Q: The target is 5'-3'-deoxyribonucleotidase: MRILIDMDGVIADFDREFLQRWRKRHPDKFYVPLEERNTFYVKEQYPDELKPLVTEILLEPGFFRDMVPVPGAVDALIEMDARGFEVFICSSPLSAYKNSTLEKYEWVEKTLGFPWTKRVILTKDKTIVTGDFLIDDKPAITGVVKSPTWEHILYDRLYNRGTEKRRIAWDNWEEIFRNSSSIIKR

The starting design is a 67-residue minibinder: LMHFERDANGKFSRAELERMYNRVVELVQNSDSPSPAARAEIRSIDQQMEEDGTDVAKDFLTDLTDT

In silico complex, binder last:
């Protein structure tokens, strides 16, 4: 059983890193609290005059390297691997890739250890990657392959509610895979 | 300041939207801290893409920050 797992908003706490940097850089400006984040793209919740500043935060050196893990994510990935699932981190770097490509590898090494860097797949099109499941918080995942091999399971976020897909969070991931047979003991 | 041409229906062609996107990328990547004029130009381009409203324009509006 091959499980593809998104990075930002799934195992790396993107919204927390953004808000920490936003509040530090712009302490006197409007901001969206973490619990009120309800759009996939952060800038959609910010006034038009502030949108360029939102983009600048995402382009800061260290943004992707310094994110804290999503609670329960590290333990879940380690347990999935121990149970014999083929786990890969399938992530899309920013199109402005100057920092994000290397920093995603650095994050994985610091958070999960060097062997996990061999499990990283960077792509702008996840539909070309084979797998049984894709755990991803993005509401719709499109690309050149119209029927990808994986089932998209939504990582549960406010901004992807109302979508007719199965949902997962790190506190219930075992229930989603309880019928899966990927025992390495064979 | 770059100008972008709408067609007879008030929409941008795919090629024109791509030029608009590439200009935004240039303005964002050329400096760690864009000038007020550069930020205003980015806002103007983003507004024009929002007004266009096509799926192609929406894809360009989100591509730079899509993760």
């Amino acid at each position: 059983m091959r499980i593809l797992i998104d990075m930002d908003g799934v195992i790396a706490d993107f919204d927390r890193e953004f808000l920490q940097r936003w509040r530090k850089r712009h302490p006197d400006k409007f901001y969206v609290p973490l619990e009120e984040r309800n759009t996939f793209y952060v800038k959609e919740q910010y006034p038009d005059e502030l949108k360029p500043l939102v983009t600048e935060i995402l382009l800061e050196p260290g943004f992707f390297r310094d994110m804290v893990p999503v609670p329960g994510a590290v333990d879940a990935l380690i347990e999935m691997d121990a149970r014999g699932f083929e786990v890969f981190i399938c992530s899309s770097p920013l199109s402005a890739y100057k920092n994000s490509t290397l920093e995603k590898y650095e994050w994985v090494e610091k958070t999960l250890g060097f062997p996990w860097t061999k499990r990283v797949i960077l792509t702008k099109d996840k539909t070309i990657v084979t797998g049984d499941f894709l755990i991803d918080d993005k509401p719709a995942i499109t690309g050149v392959v119209k029927s990808p091999t994986w089932e998209h399971i939504l990582y549960d976020r406010l901004y992807n509610r109302g979508t007719e897909k199965r949902r997962i969070a790190w506190d219930n991931w075992e229930e989603i895979f309880r019928n899966s047979s990927s025992i390495i003991k064979r | 300041l770059m100008h972008f041409e709408r067609d007879a229906n008030g929409k941008f062609s795919r090629a024109e939207l791509e030029r608009m996107y590439n200009r935004v990328v240039e303005l964002v990547q050329n400096s760690d801290s864009p000038s007020p004029a550069a930020r205003a130009e980015i806002r103007s381009i983003d507004q024009q893409m929002e007004e266009d409203g096509t799926d192609v324009a929406k894809d360009f509006l989100t591509d730079l920050t899509d993760t």

How does it sit on the target?

A: All structures and binding effects here are computed, and none is measured. In the binder's first helix, V28 rests against target L59, and P34 in the following loop meets target E56. The second helix reaches target P52, L53 and E56. The third helix and tail lie among target loops, where D66 meets target Y41, K124 and K138, and T67 touches target D8, F64 and L94.

Q: Is binding lower or higher after the binder mutation D66->Y?

A: Lower, by prediction. The aspartate lies against target Y41 and hydrogen-bonds to it, forms a salt bridge with target K138, and bonds to target K124 through its backbone. Tyrosine adds bulk and removes the charge, which may suit these lysines poorly. This design cannot be placed reliably, so D66 stays.

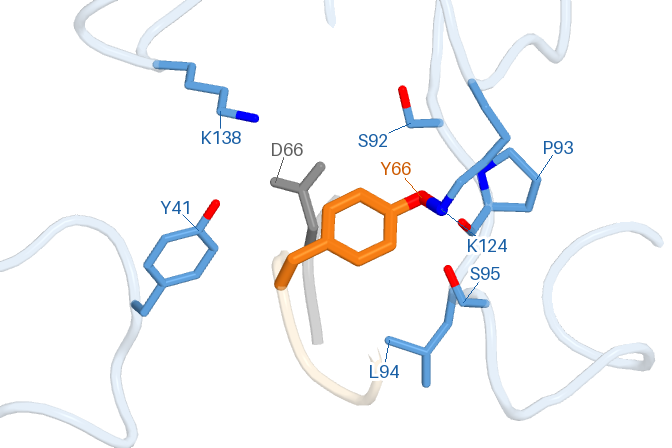
D66->Y near target Y41, K124 and K138, with the old side chain gray, the new one orange and target residues blue. Throughout, dashed lines are the polar contacts of just the one model drawn; the description keeps to bonds found in a majority of the models.

Q: After P34->Q, how well does the binder bind?

A: Probably better than before. This loop position trades its contact with target E56 for one with target P61, and the pose shifts. Binder V28 and Q29 gain contacts with target Y97 and K98, respectively, while binder R39 leaves target P52 and L53 and nears the like-charged target R25. Removing a rigid proline may let the binder settle differently. This becomes the best design so far.

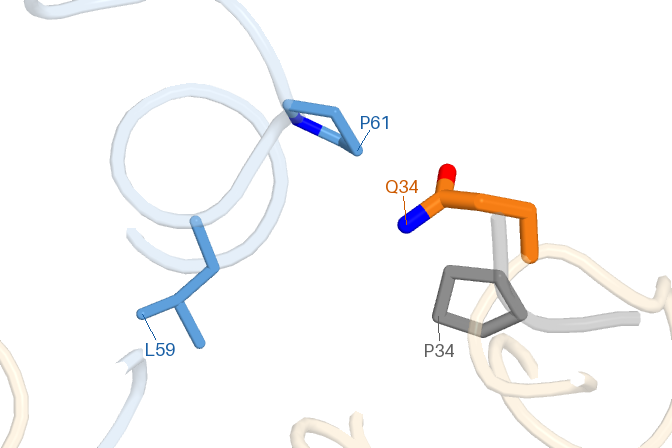
P34->Q near target L59 and P61, with the old binder laid onto the new pose.

Q: Would T65->W hurt how that design sticks to the target?

A: Yes, it's predicted to hurt. This third-helix threonine sits against target T55 and L58. Tryptophan keeps the first, loses the second and reaches target L59, L94 and A96. Meanwhile, binder V25 loses target A96, and binder D46 loses target P52 and T55. The large ring may gain its contacts at the other helices' expense, and T65 stays.

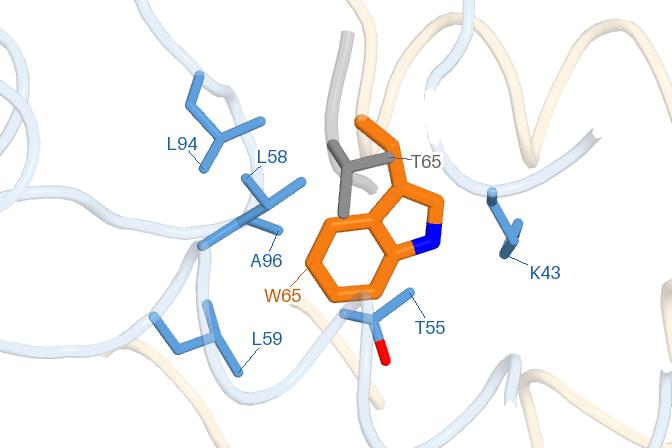
T65->W among target T55, L58, L59, L94 and A96.

Q: Does D66->F weaken or strengthen the binder's grip?

A: It weakens the predicted grip greatly, and no dependable pose emerges. In the best design so far, the aspartate forms salt bridges with both target K124 and K138 and hydrogen-bonds to target Y41. A phenylalanine side chain can do none of this, which probably explains the loss.

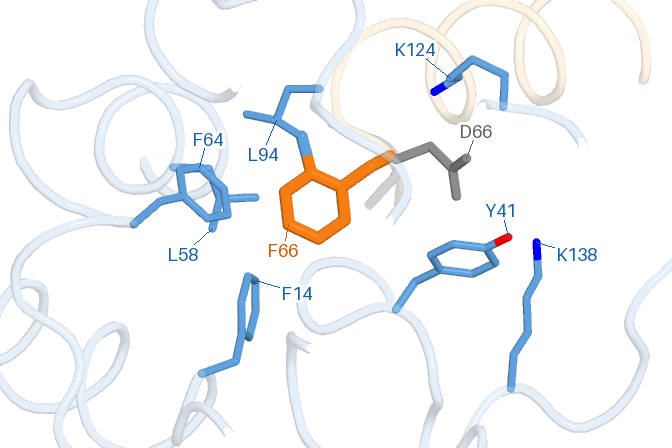
D66->F near target Y41, F64, K124 and K138.

Q: Can I order T67->Y without worrying about losing binding?

A: No, binding is expected to drop. The terminal threonine hydrogen-bonds to target D8 while nestling against target F64 and L94. Tyrosine also has a hydroxyl, but on a ring that may be too large here. Its placement is uncertain, and threonine is kept.

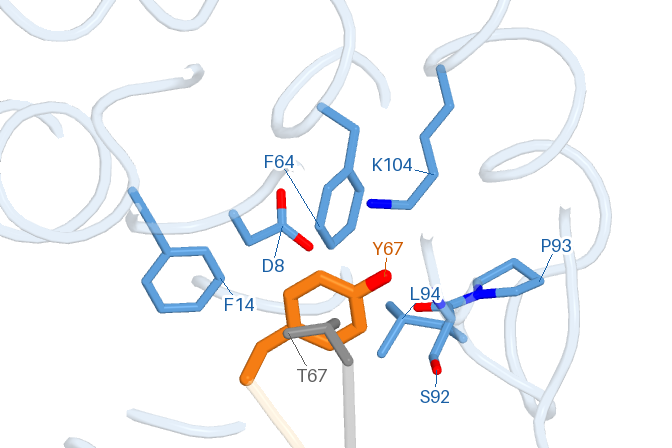
T67->Y near target D8, F64 and L94, with the variant laid onto the earlier design's pose.

Q: Is binding lower or higher after Q29->M?

A: Predicted binding is lower. From the first helix, glutamine hydrogen-bonds to the backbone of target A96 and touches target K98. Methionine touches target A96 but has no amide to make that bond, a plausible reason for the drop. Nearby, binder V25 and V28 also lose contacts with this target loop.

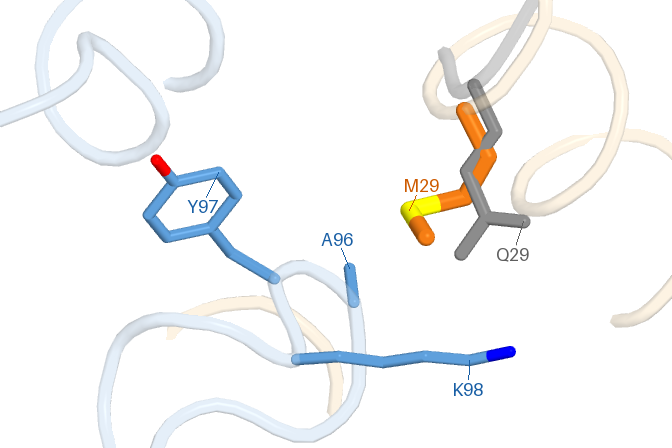
Q29->M beside target A96, Y97 and K98, with the old binder laid onto the new pose.

Q: How well does the binder bind after Y21->R?

A: Less well, the prediction suggests. This first-helix tyrosine only grazes target S95, and the arginine design has no trustworthy pose, so the contacts explain little. The ring may help support the binder's own fold.

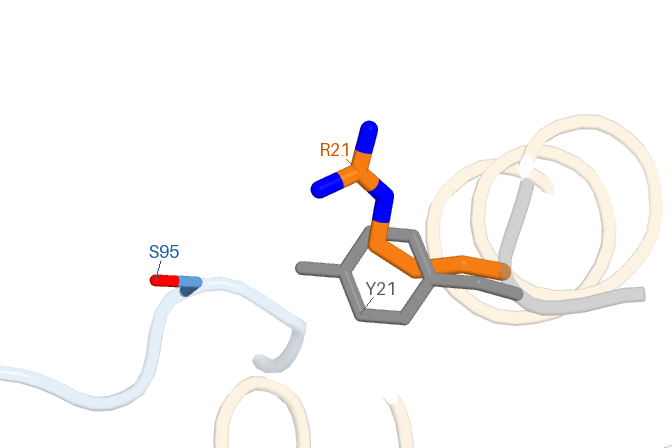
Y21->R beside target S95.

Q: Would R43->L hurt how the binder sticks?

A: Yes, it's expected to hurt. On the second helix, arginine leans on target P52 and forms a salt bridge with target E56. Leucine is shorter and uncharged, so losing that pairing is a likely cause, though its own contacts cannot be assigned.

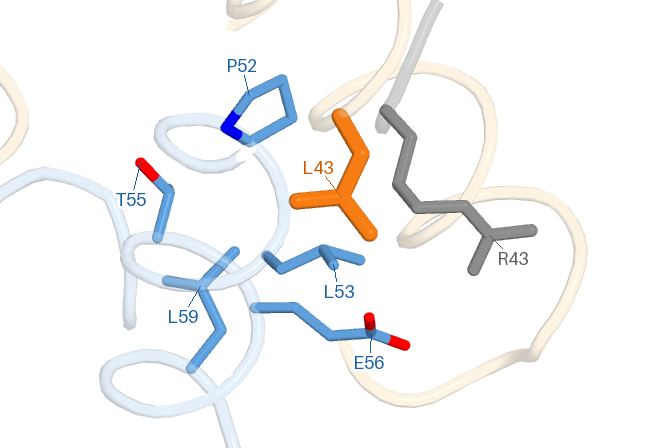
R43->L near target P52, L53 and E56.

Q: Does D66->I weaken or strengthen the grip?

A: It weakens the modelled grip sharply, leaving the pose unresolved. Isoleucine is much smaller than the aromatic replacements, so the shared problem is probably the loss of aspartate's charge and hydrogen bonding more than size.

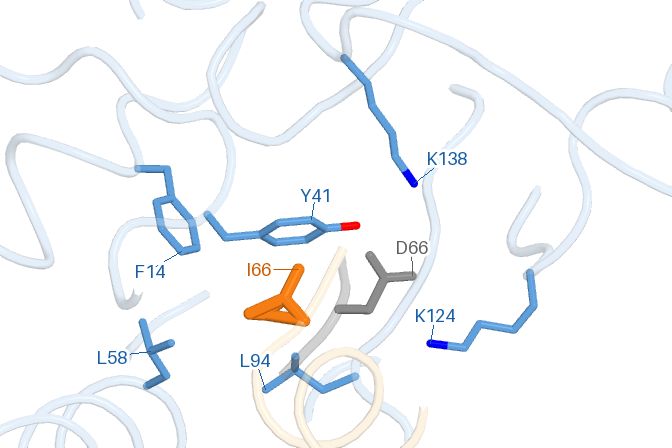
D66->I near target Y41, L94, K124 and K138.

Q: Can I order R43->H and expect to keep binding?

A: No, predicted binding falls steeply, with no convincing placement on the target. Histidine is polar, but short and mostly neutral. Like leucine, it probably cannot replace arginine's salt bridge to target E56. The best design so far still carries only P34->Q.

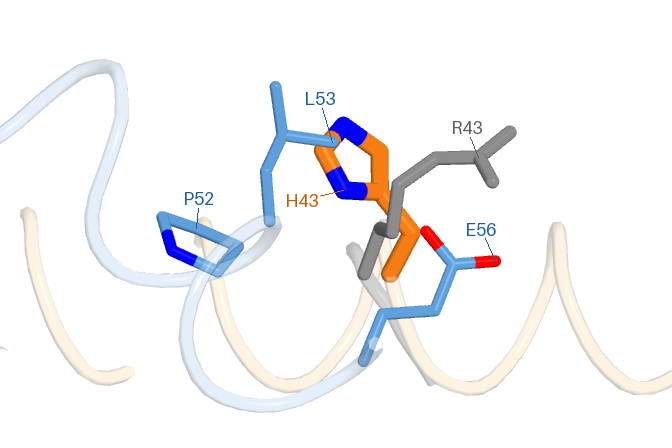
R43->H near target P52, L53 and E56.

Q: Is binding lower or higher after T62->N?

A: Much higher, as computed. Both side chains sit against target Y41 from the third helix, so the local contact does not explain the gain. Elsewhere, binder V28 and Q29 gain contacts with target A96, and Q29 hydrogen-bonds to the backbone of target Y97. Some contacts go, including binder V28 with target Y97. A better seating of the first helix may contribute. N62 is carried forward with Q34.

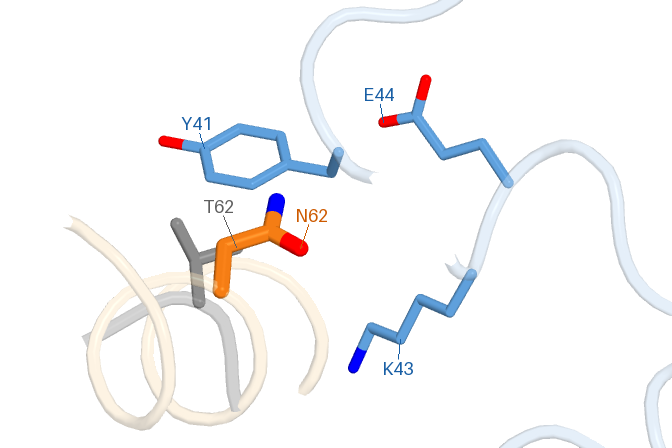
T62->N beside target Y41, K43 and E44.

Q: After N62->M, how well does that design bind?

A: Far less well, by prediction. Methionine still touches target Y41, while binder Q47 loses target P52, which hardly accounts for so large a drop. Since asparagine outranks both threonine and methionine, its short amide may fit this spot particularly well. N62 stays.

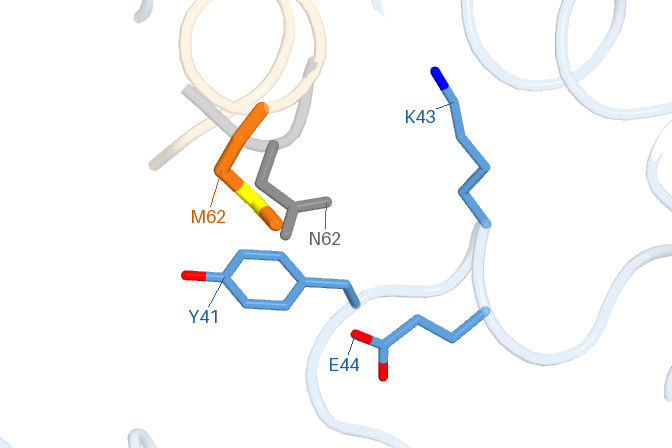
N62->M beside target Y41, K43 and E44.

Q: Would D46->L hurt how the binder sticks?

A: No, it's predicted to help. This second-helix aspartate lies against target P52 and T55 and hydrogen-bonds to the latter. Leucine gives up the bond but keeps both neighbours, while binder R43 gains target L53 and binder E50 gains target P52. Covering this patch with a nonpolar side chain probably costs less than stripping water from a charged one. L46 joins the best design so far.

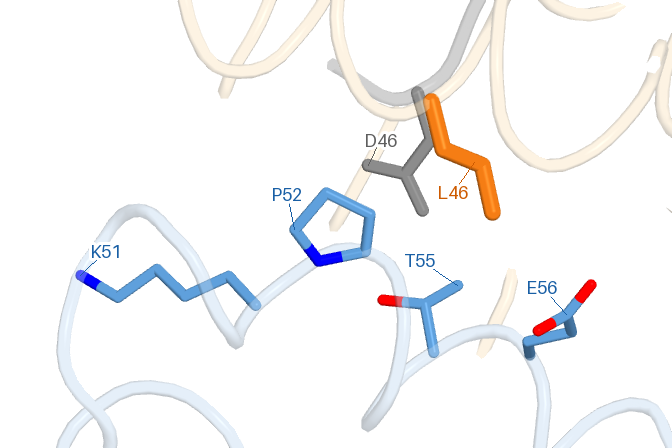
D46->L near target K51, P52, T55 and E56.

Q: Does L46->I weaken or strengthen the grip?

A: It weakens the computed grip. Both residues touch target P52 and T55, so the contacts do not separate them. Isoleucine branches nearer the backbone, which may suit the helix or this surface less well. Leucine is kept.

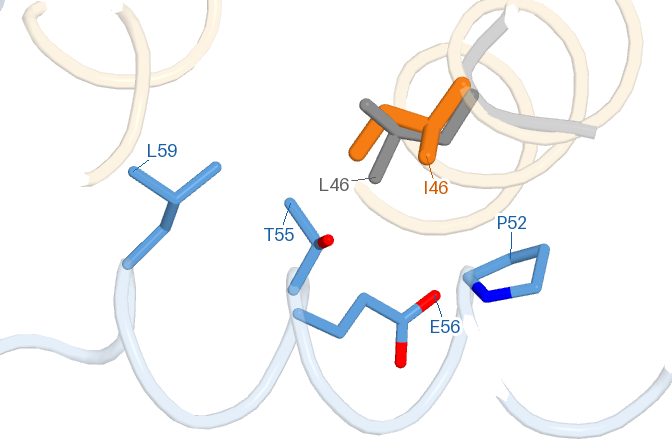
L46->I near target P52, T55, E56 and L59.

Q: Can I order V24->R without risking binding?

A: No, binding is predicted to drop a long way. The first-helix valine only brushes target L59, and the arginine design cannot be positioned with confidence, so contacts offer little explanation. A long, charged side chain may disturb the packing within the binder or beside that leucine.

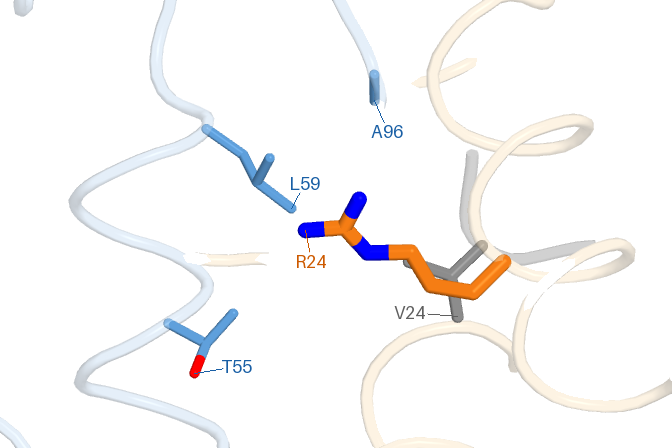
V24->R near target T55, L59 and A96.

Q: Which design ranks best overall?

A: The one combining P34->Q, D46->L and T62->N. Its interface is confidently modelled, and it is predicted to bind far better than the start. Its sequence is: LMHFERDANGKFSRAELERMYNRVVELVQNSDSQSPAARAEIRSILQQMEEDGTDVAKDFLNDLTDT

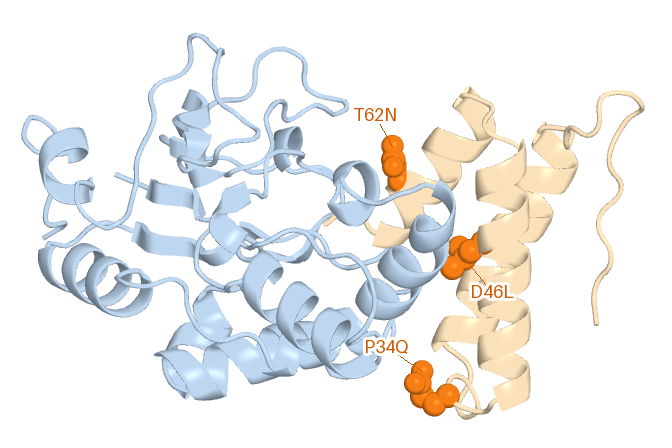
The whole final complex, with the target pale blue, the binder pale orange and the side chains that differ from the start as orange spheres.

Q: What does this target want from a binder?

A: The predictions favor matched charges: binder D66 by target Y41, K124 and K138, and binder R43 facing target E56. They favor small threonines at binder 65, against target T55 and L58, and at 67, by target D8, F64 and L94. Amides do best at binder 29, 34 and 62, with glutamine along the target's A96 to K98 loop, glutamine by target P61 and asparagine against target Y41. At binder 46, over target P52 and T55, leucine beats both aspartate and isoleucine.

They disfavor hydrophobic or aromatic replacements for D66 and R43, large rings at binder 65 and 67, methionine at 29 and 62, and arginine at 21 and 24.